Student: The target is ribose 1,5-bisphosphate phosphokinase PhnN from Burkholderiales: MNTQATGTAVRADLAAAPAQAASGSRLIYLMGPSGSGKDSLLRVLRDKLQDDGRVRIAQRYITRASSADEASIAITQAEFERCAAQHGFALHWRSHGLCYGIGIELDAWLAQGLCVVVNGSREHLAAAHARYPALHAVQISVRLQVLGERLRLRGREDEQAIVRRLQRAGEPFAVPAGCRLTVIDNSGALETAAQALLRLTREGGHGGKTGLTVAGRS

The starting design is a 70-residue minibinder: MEEREEKAEAFRLAKRLFERGSFKKNQPFPKEFHRAYIKFWFLMGKGSLSREEKRELLAFKEEFRRRLRR

Structure prediction before any mutation:
Amino acid sequence: MNTQATGTAVRADLAAAPAQAASGSRLIYLMGPSGSGKDSLLRVLRDKLQDDGRVRIAQRYITRASSADEASIAITQAEFERCAAQHGFALHWRSHGLCYGIGIELDAWLAQGLCVVVNGSREHLAAAHARYPALHAVQISVRLQVLGERLRLRGREDEQAIVRRLQRAGEPFAVPAGCRLTVIDNSGALETAAQALLRLTREGGHGGKTGLTVAGRS
Amino acid sequence: MEEREEKAEAFRLAKRLFERGSFKKNQPFPKEFHRAYIKFWFLMGKGSLSREEKRELLAFKEEFRRRLRR
Repeated sequence: MNTQATGTAVRADLAAAPAQAASGSRLIYLMGPSGSGKDSLLRVLRDKLQDDGRVRIAQRYITRASSADEASIAITQAEFERCAAQHGFALHWRSHGLCYGIGIELDAWLAQGLCVVVNGSREHLAAAHARYPALHAVQISVRLQVLGERLRLRGREDEQAIVRRLQRAGEPFAVPAGCRLTVIDNSGALETAAQALLRLTREGGHGGKTGLTVAGRS
Repeated sequence: MEEREEKAEAFRLAKRLFERGSFKKNQPFPKEFHRAYIKFWFLMGKGSLSREEKRELLAFKEEFRRRLRR
């Protein structure tokens, strides 16, 4: 393990080593199916945290063509592959024909003791947990009927694609042993789920244990 | 040699910019900054850079220096 971080040549020689996180830092790994309102929650969360210096939201990059509603930044496949090979992403994965990356600010901010929120996916949770054993997984949950209604109202997909998304959203997923999981329901008002997520970003800010509900599916 | 050193310096500047949080906290950096950052990594992975690509890397470094001063 590298005992010293320098600003010069560390990247080239130590690209595979996990970053050191400072005491008190927290990684919130946010997951949820398409249509769950995860991106909307991140927008609301960003607004609520506007001047809170203890919480950050890391940038996600994606190889999908641009979408006006998505906070992720579109990149080409070649850009993804080169950046990943050079360890320019703190996390990266492939899922359903798309590639995703999380910027290296994740590691820098964890090293500063900050709480960092990551827009992740269930498919990569196990690998993310292996790299960041203390991560806190947060699943955004939506009842399947509500999810179907939201997907149809978006109008971006035909019914067959919607059915496939609902089937995937209903599938159980594995939570690694020792990985903390919280489920936030977003079937109702967006503000209610946003307040729950905001509270999670502020846990431990005063040294006391907060009341934590684990809705537990594992 | 000089190319490797320039790439390493650009990386250090990018990391410092993220660590400093030179924009309002929790506001995203502009999309053009993230596009430039991804292009920087793309150039970092090439074995050698054309003259134009070297100019792009230098412009990227200067942009990062400017943002660190804010």

Where do they meet?

Tutor: The binder's second helix lays His34, Tyr37, Ile38, Trp41 and Phe42 across a partly hydrophobic target surface that includes Tyr61, Ile73, Ile75, Arg82, Cys83, Phe89 and Ile104. Its first helix reaches target Glu105, Trp109 and Gln112. All structures and outcomes here come from computed predictions of the interface, not from measurements.

Student: What do the binder mutations K39R and W41M do?

Tutor: Predicted affinity increases greatly, and this mutant becomes the running best. In the second helix, neither lysine nor arginine at 39 holds a steady contact. Binder Trp41 lies against target Cys83, Gly88 and Ile104, whereas Met41 meets Cys83 and Gln86. A flexible chain may fit here better than a bulky ring, though the mutations are not tested separately.

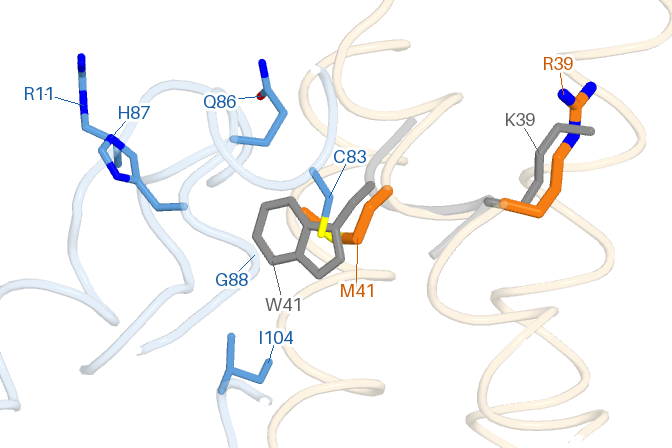
W41M and K39R with target Cys83, Gln86, Gly88 and Ile104; old side chains are gray, new ones orange and target residues blue. The close-ups each come from a single predicted structure, whose polar contacts are dashed; the text goes by what most predictions agree on, which may be fewer bonds.

Student: How about K15W, K25L, H34Y and I38M?

Tutor: Predicted affinity decreases sharply, and the mutant cannot be placed reliably. In the running best, binder His34 hydrogen-bonds to target Gln59 and Tyr61, while binder Ile38 nestles among target Tyr61, Ile75, Glu79 and Phe89. The two lysines contribute little contact, so disturbing 34 or 38 is the likelier cause.

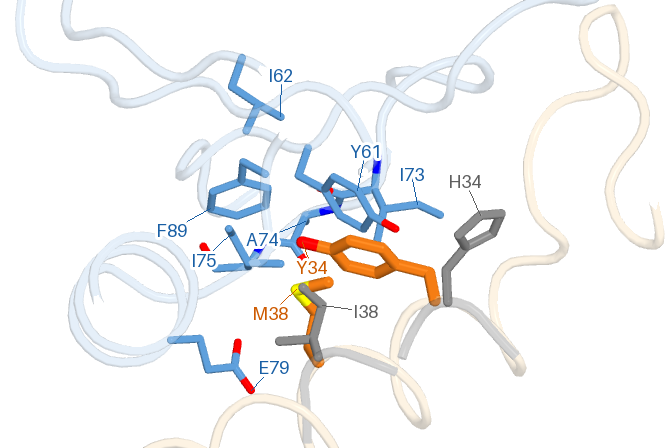
I38M and H34Y, laid onto the earlier pose, with target Tyr61, Ile73, Ile75 and Phe89.

Student: And G21L with F42Y?

Tutor: Predicted affinity decreases, and the pose moves. Binder Phe42 rests on target Arg82, and tyrosine extends this to Ala78 and Glu79. In the binder's loop, Gly21 grazes target Arg56 and Trp109, but leucine finds no lasting partner. The loop may need glycine's backbone freedom, although either mutation could be responsible.

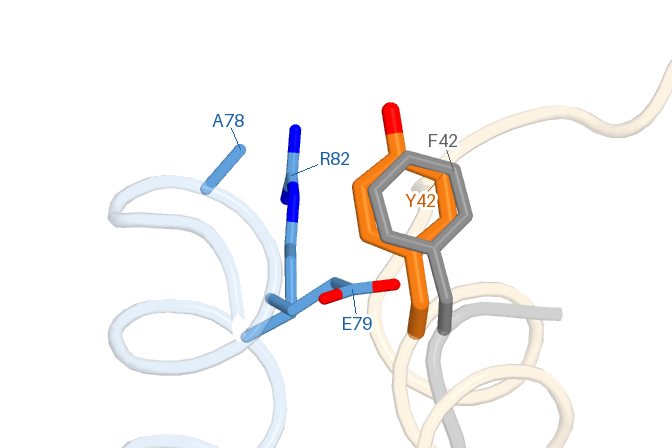
F42Y with target Ala78, Glu79 and Arg82.

Student: What happens with K31R and Y37F?

Tutor: Predicted affinity is essentially unchanged, so neither is kept. In the second helix, Lys31 leans on target Ile73, while arginine hydrogen-bonds to the backbone of target Ala71 and Ser72. Binder Phe37 gains contact with target Leu14 but, lacking a hydroxyl, loses the bond to target Gly88. Gain and loss may cancel.

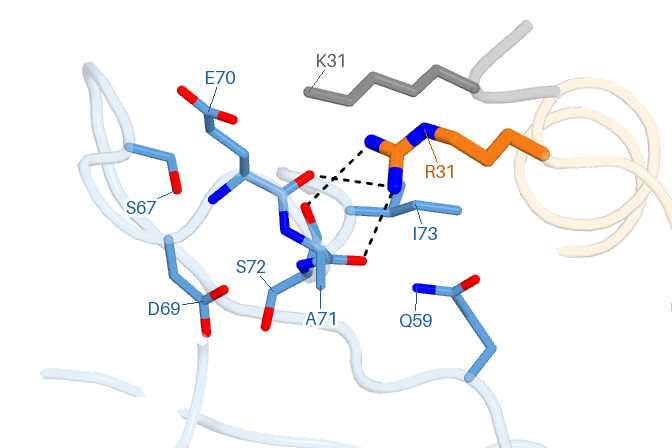
K31R with target Ala71, Ser72 and Ile73.

Student: What about R12H and G21I?

Tutor: This pair lowers predicted affinity. Binder position 12, in the first helix, has no steady contact before or after, and Ile21 loses glycine's faint ones, though binder Lys46 now meets target Arg82. The contacts explain little, but the result again fits a loop that prefers glycine.

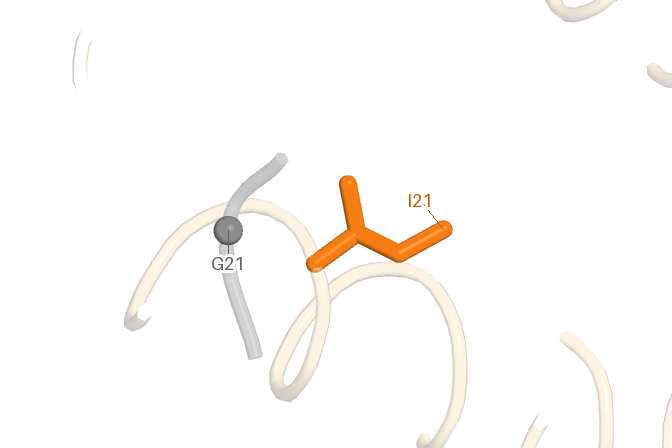
G21I, with the old binder laid onto the new pose.

Student: And F11N together with K31R?

Tutor: Predicted affinity increases, and both are carried forward. Binder Arg31 keeps lysine's contact with target Ile73 and bonds to the backbone of Glu70, Ala71 and Ser72, a task suited to its broad guanidinium group. In the first helix, Phe11 rests on target Leu14, which Asn11 only brushes. The pose adjusts, bringing binder Ala14 and Tyr37 against that leucine and binder Arg4 against target Val10. The gain may depend on both mutations.

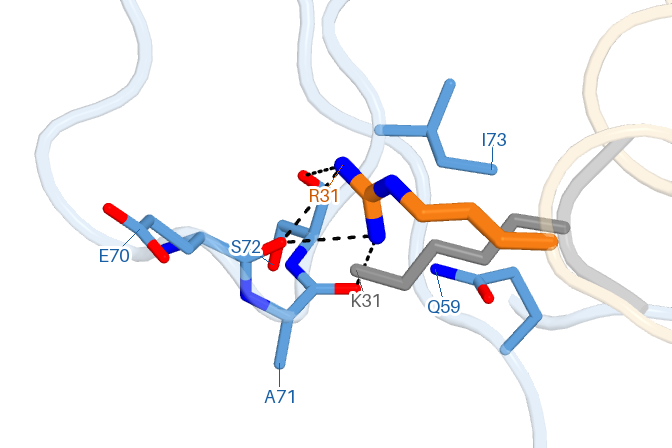
K31R with target Glu70, Ala71, Ser72 and Ile73, the old binder laid onto the new pose.

Student: What comes of E32D, Y37F, F42Y and M44K?

Tutor: There is an increase in predicted affinity, so these second-helix mutations join the running best. Binder Lys44 settles against target Gln86, which methionine only skims. Binder Phe37 stays on target Leu14 and Gly88 but gives up Ile104 and the Gly88 hydrogen bond. Binder Tyr42 keeps phenylalanine's partners, and position 32 still has none. Elsewhere, binder Ile38 gains target Cys83, and binder Arg4 leaves target Val10. No single mutation can take the credit.

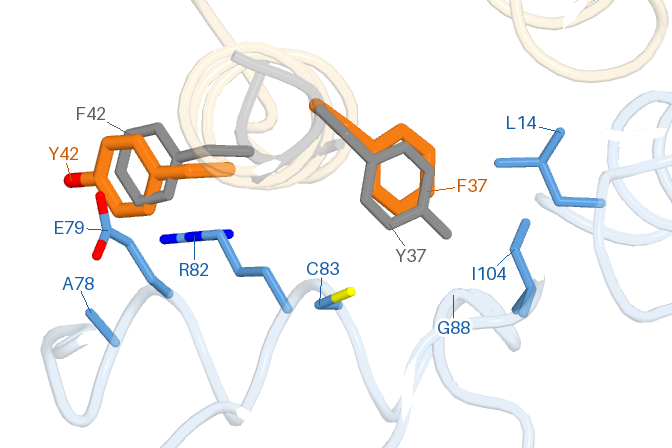
Y37F and F42Y with target Leu14, Ala78, Glu79, Arg82 and Gly88.

Student: How do Q27L and P28E fare?

Tutor: They bring a large decrease in predicted affinity. These loop positions start with only glancing contacts. Now binder Leu27 meets target Arg46 and Gln50, and binder Glu28 forms a salt bridge with that arginine. However, backbone hydrogen bonds from binder Arg20, Gly21 and Met41 to target Gln112, Trp109 and Gln86, respectively, disappear. Proline's rigidity may hold the loop in a shape that supports them.

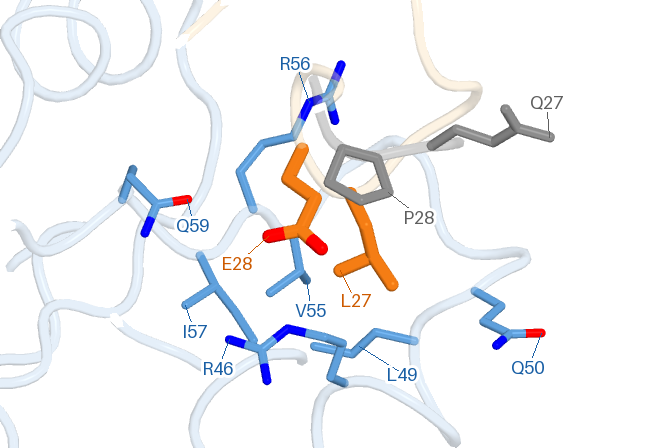
Q27L and P28E with target Arg46, Gln50 and Arg56, the old binder laid onto the new pose.

Student: What about F18E, R20L, R31N and H34Q?

Tutor: Predicted affinity decreases steeply, with no dependable pose to inspect. The mutant puts a charge where binder Phe18 lies against target Ile104 and the acidic Glu105, and shortens the side chain reaching the target's 70–72 backbone. It also replaces binder His34 and Arg20, which bond to target Tyr61 and Gln112. Any of these could matter.

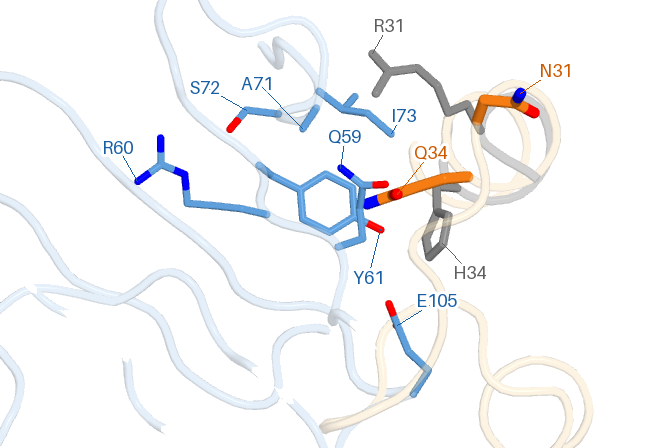
H34Q and R31N, laid onto the earlier pose, with target Gln59, Tyr61, Ala71 and Ser72.

Student: And N11S with M41Y?

Tutor: Predicted affinity falls a long way. Binder Ser11 loses asparagine's light contacts. Binder Tyr41 retains target Cys83 and Gln86 and adds Gly88, but lacks methionine's Leu14 contact and backbone bond to Gln86. The binder shifts, breaking hydrogen bonds to target Gln112 and Ala71. As with tryptophan, a ring at 41 may fit poorly.

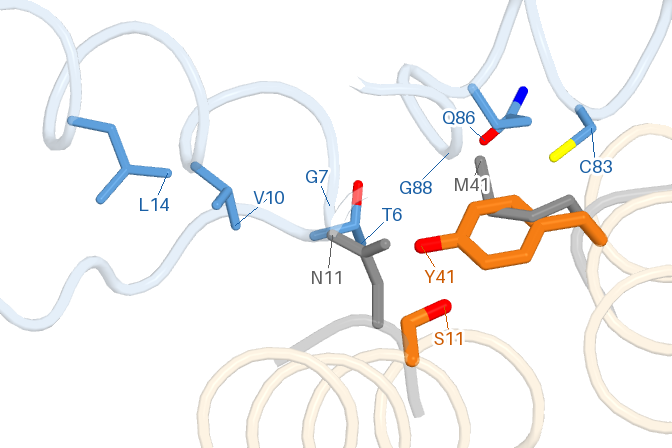
M41Y and N11S with target Leu14, Cys83, Gln86 and Gly88.

Student: What do F18I and S22A do?

Tutor: They decrease predicted affinity greatly. Binder Ile18 touches target Ile104 and Glu105 just as phenylalanine does, and loop position 22 goes from no steady contact to grazing target Arg56. Yet binder Arg20 loses its bond to target Gln112, and binder Arg31 its bonds to target Ala71 and Ser72. Perhaps the flat ring at 18 helps seat the whole binder.

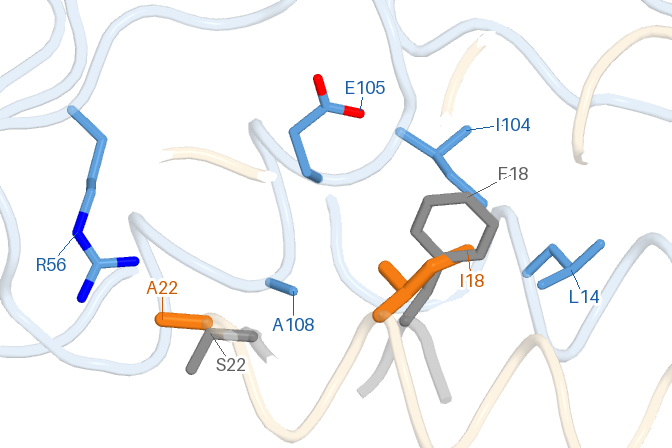
F18I and S22A with target Arg56, Ile104 and Glu105.

Student: How about K15Y, H34T, M41H and G45Y?

Tutor: The decrease in predicted affinity is large, and no trustworthy pose emerges. All the replaced residues make contacts in the running best: binder Lys15 and Met41 with target Leu14, binder His34 with target Tyr61, and binder Gly45 through a backbone bond with target Arg82. Tyrosine at 45 may crowd the interface, but the causes cannot be separated.

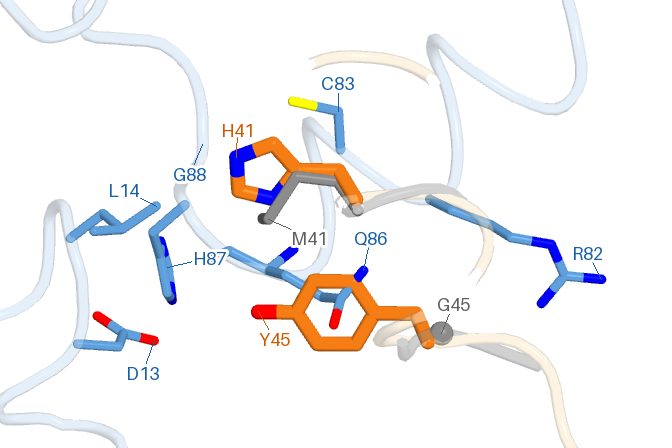
G45Y and M41H, laid onto the earlier pose, with target Leu14, Arg82, Cys83 and Gln86.

Student: And F18I, N26L, F29R and R31H?

Tutor: Predicted affinity decreases strongly. Binder His31 loses all of arginine's contacts, and in the loop Arg29 loses phenylalanine's hold on target Glu105. Binder Ile18 keeps the same partners, while position 26 trades target Gly53 for Arg46, Leu49 and Arg56. In the altered pose binder Phe23 gains target Glu105 and Trp109, but backbone bonds to target Gln86, Trp109 and Gln112 vanish. The new packing apparently cannot compensate.

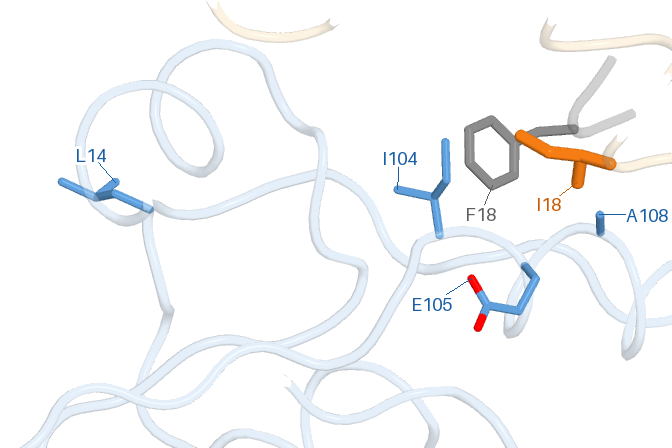
F18I with target Leu14, Ile104, Glu105 and Ala108.

Student: What happens with K15E and Y42F?

Tutor: Predicted affinity decreases. Binder position 15, in the first helix, still meets target Leu14 despite its reversed charge. Binder Phe42 keeps target Ala78 and Arg82 but loses Glu79. Backbone bonds to target Gln112 and Gln86 also go, despite new contacts at Gly53 and Trp109. The tyrosine hydroxyl may help in this setting, or the charge change may hurt.

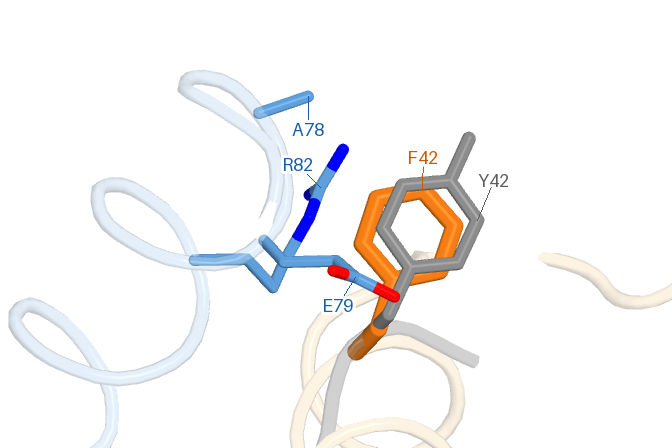
Y42F with target Ala78, Glu79 and Arg82.

Student: And Q27E with R31K?

Tutor: Predicted affinity decreases sharply. Binder position 27 only skims target Arg56 either way. Binder Lys31 retains target Ile73 but loses the backbone bonds to Glu70, Ala71 and Ser72. This suggests that positive charge alone cannot replace arginine's hydrogen-bonding geometry, though Q27E may contribute.

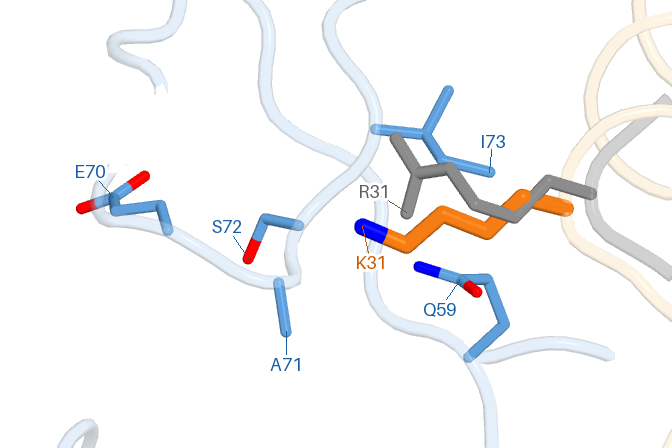
R31K with target Glu70, Ala71, Ser72 and Ile73.

Student: Which design is best overall?

Tutor: The one carrying F11N, K31R, E32D, Y37F, K39R, W41M, F42Y and M44K, with a confidently modelled interface and predicted affinity far above the start: MEEREEKAEANRLAKRLFERGSFKKNQPFPRDFHRAFIRFMYLKGKGSLSREEKRELLAFKEEFRRRLRR

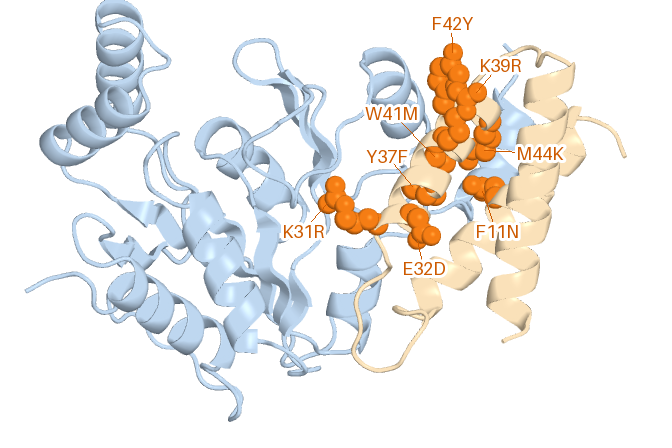
The whole final complex, with the target pale blue, the binder pale orange and side chains that differ from the start as orange spheres.

Student: So what does this target want from a binder?

Tutor: The predictions favor a second helix with hydrophobic Ile38 against target Tyr61, Ile75 and Phe89, flexible Met41 beside target Cys83 and Gln86, and aromatic rings at binder 37 and 42. Polar anchors accompany them: binder His34 at target Tyr61, and binder Arg31 along the target's 70–72 backbone. Outside that helix, they favor binder Phe18 against target Ile104 and Glu105, and a binder loop retaining Gly21 and Pro28.

They disfavor rings at 41, bulky residues at 21, replacing binder Phe18, Arg31 or His34, and new loop contacts that cost backbone hydrogen bonds. Since every mutant combines mutations, each single-position preference remains an inference.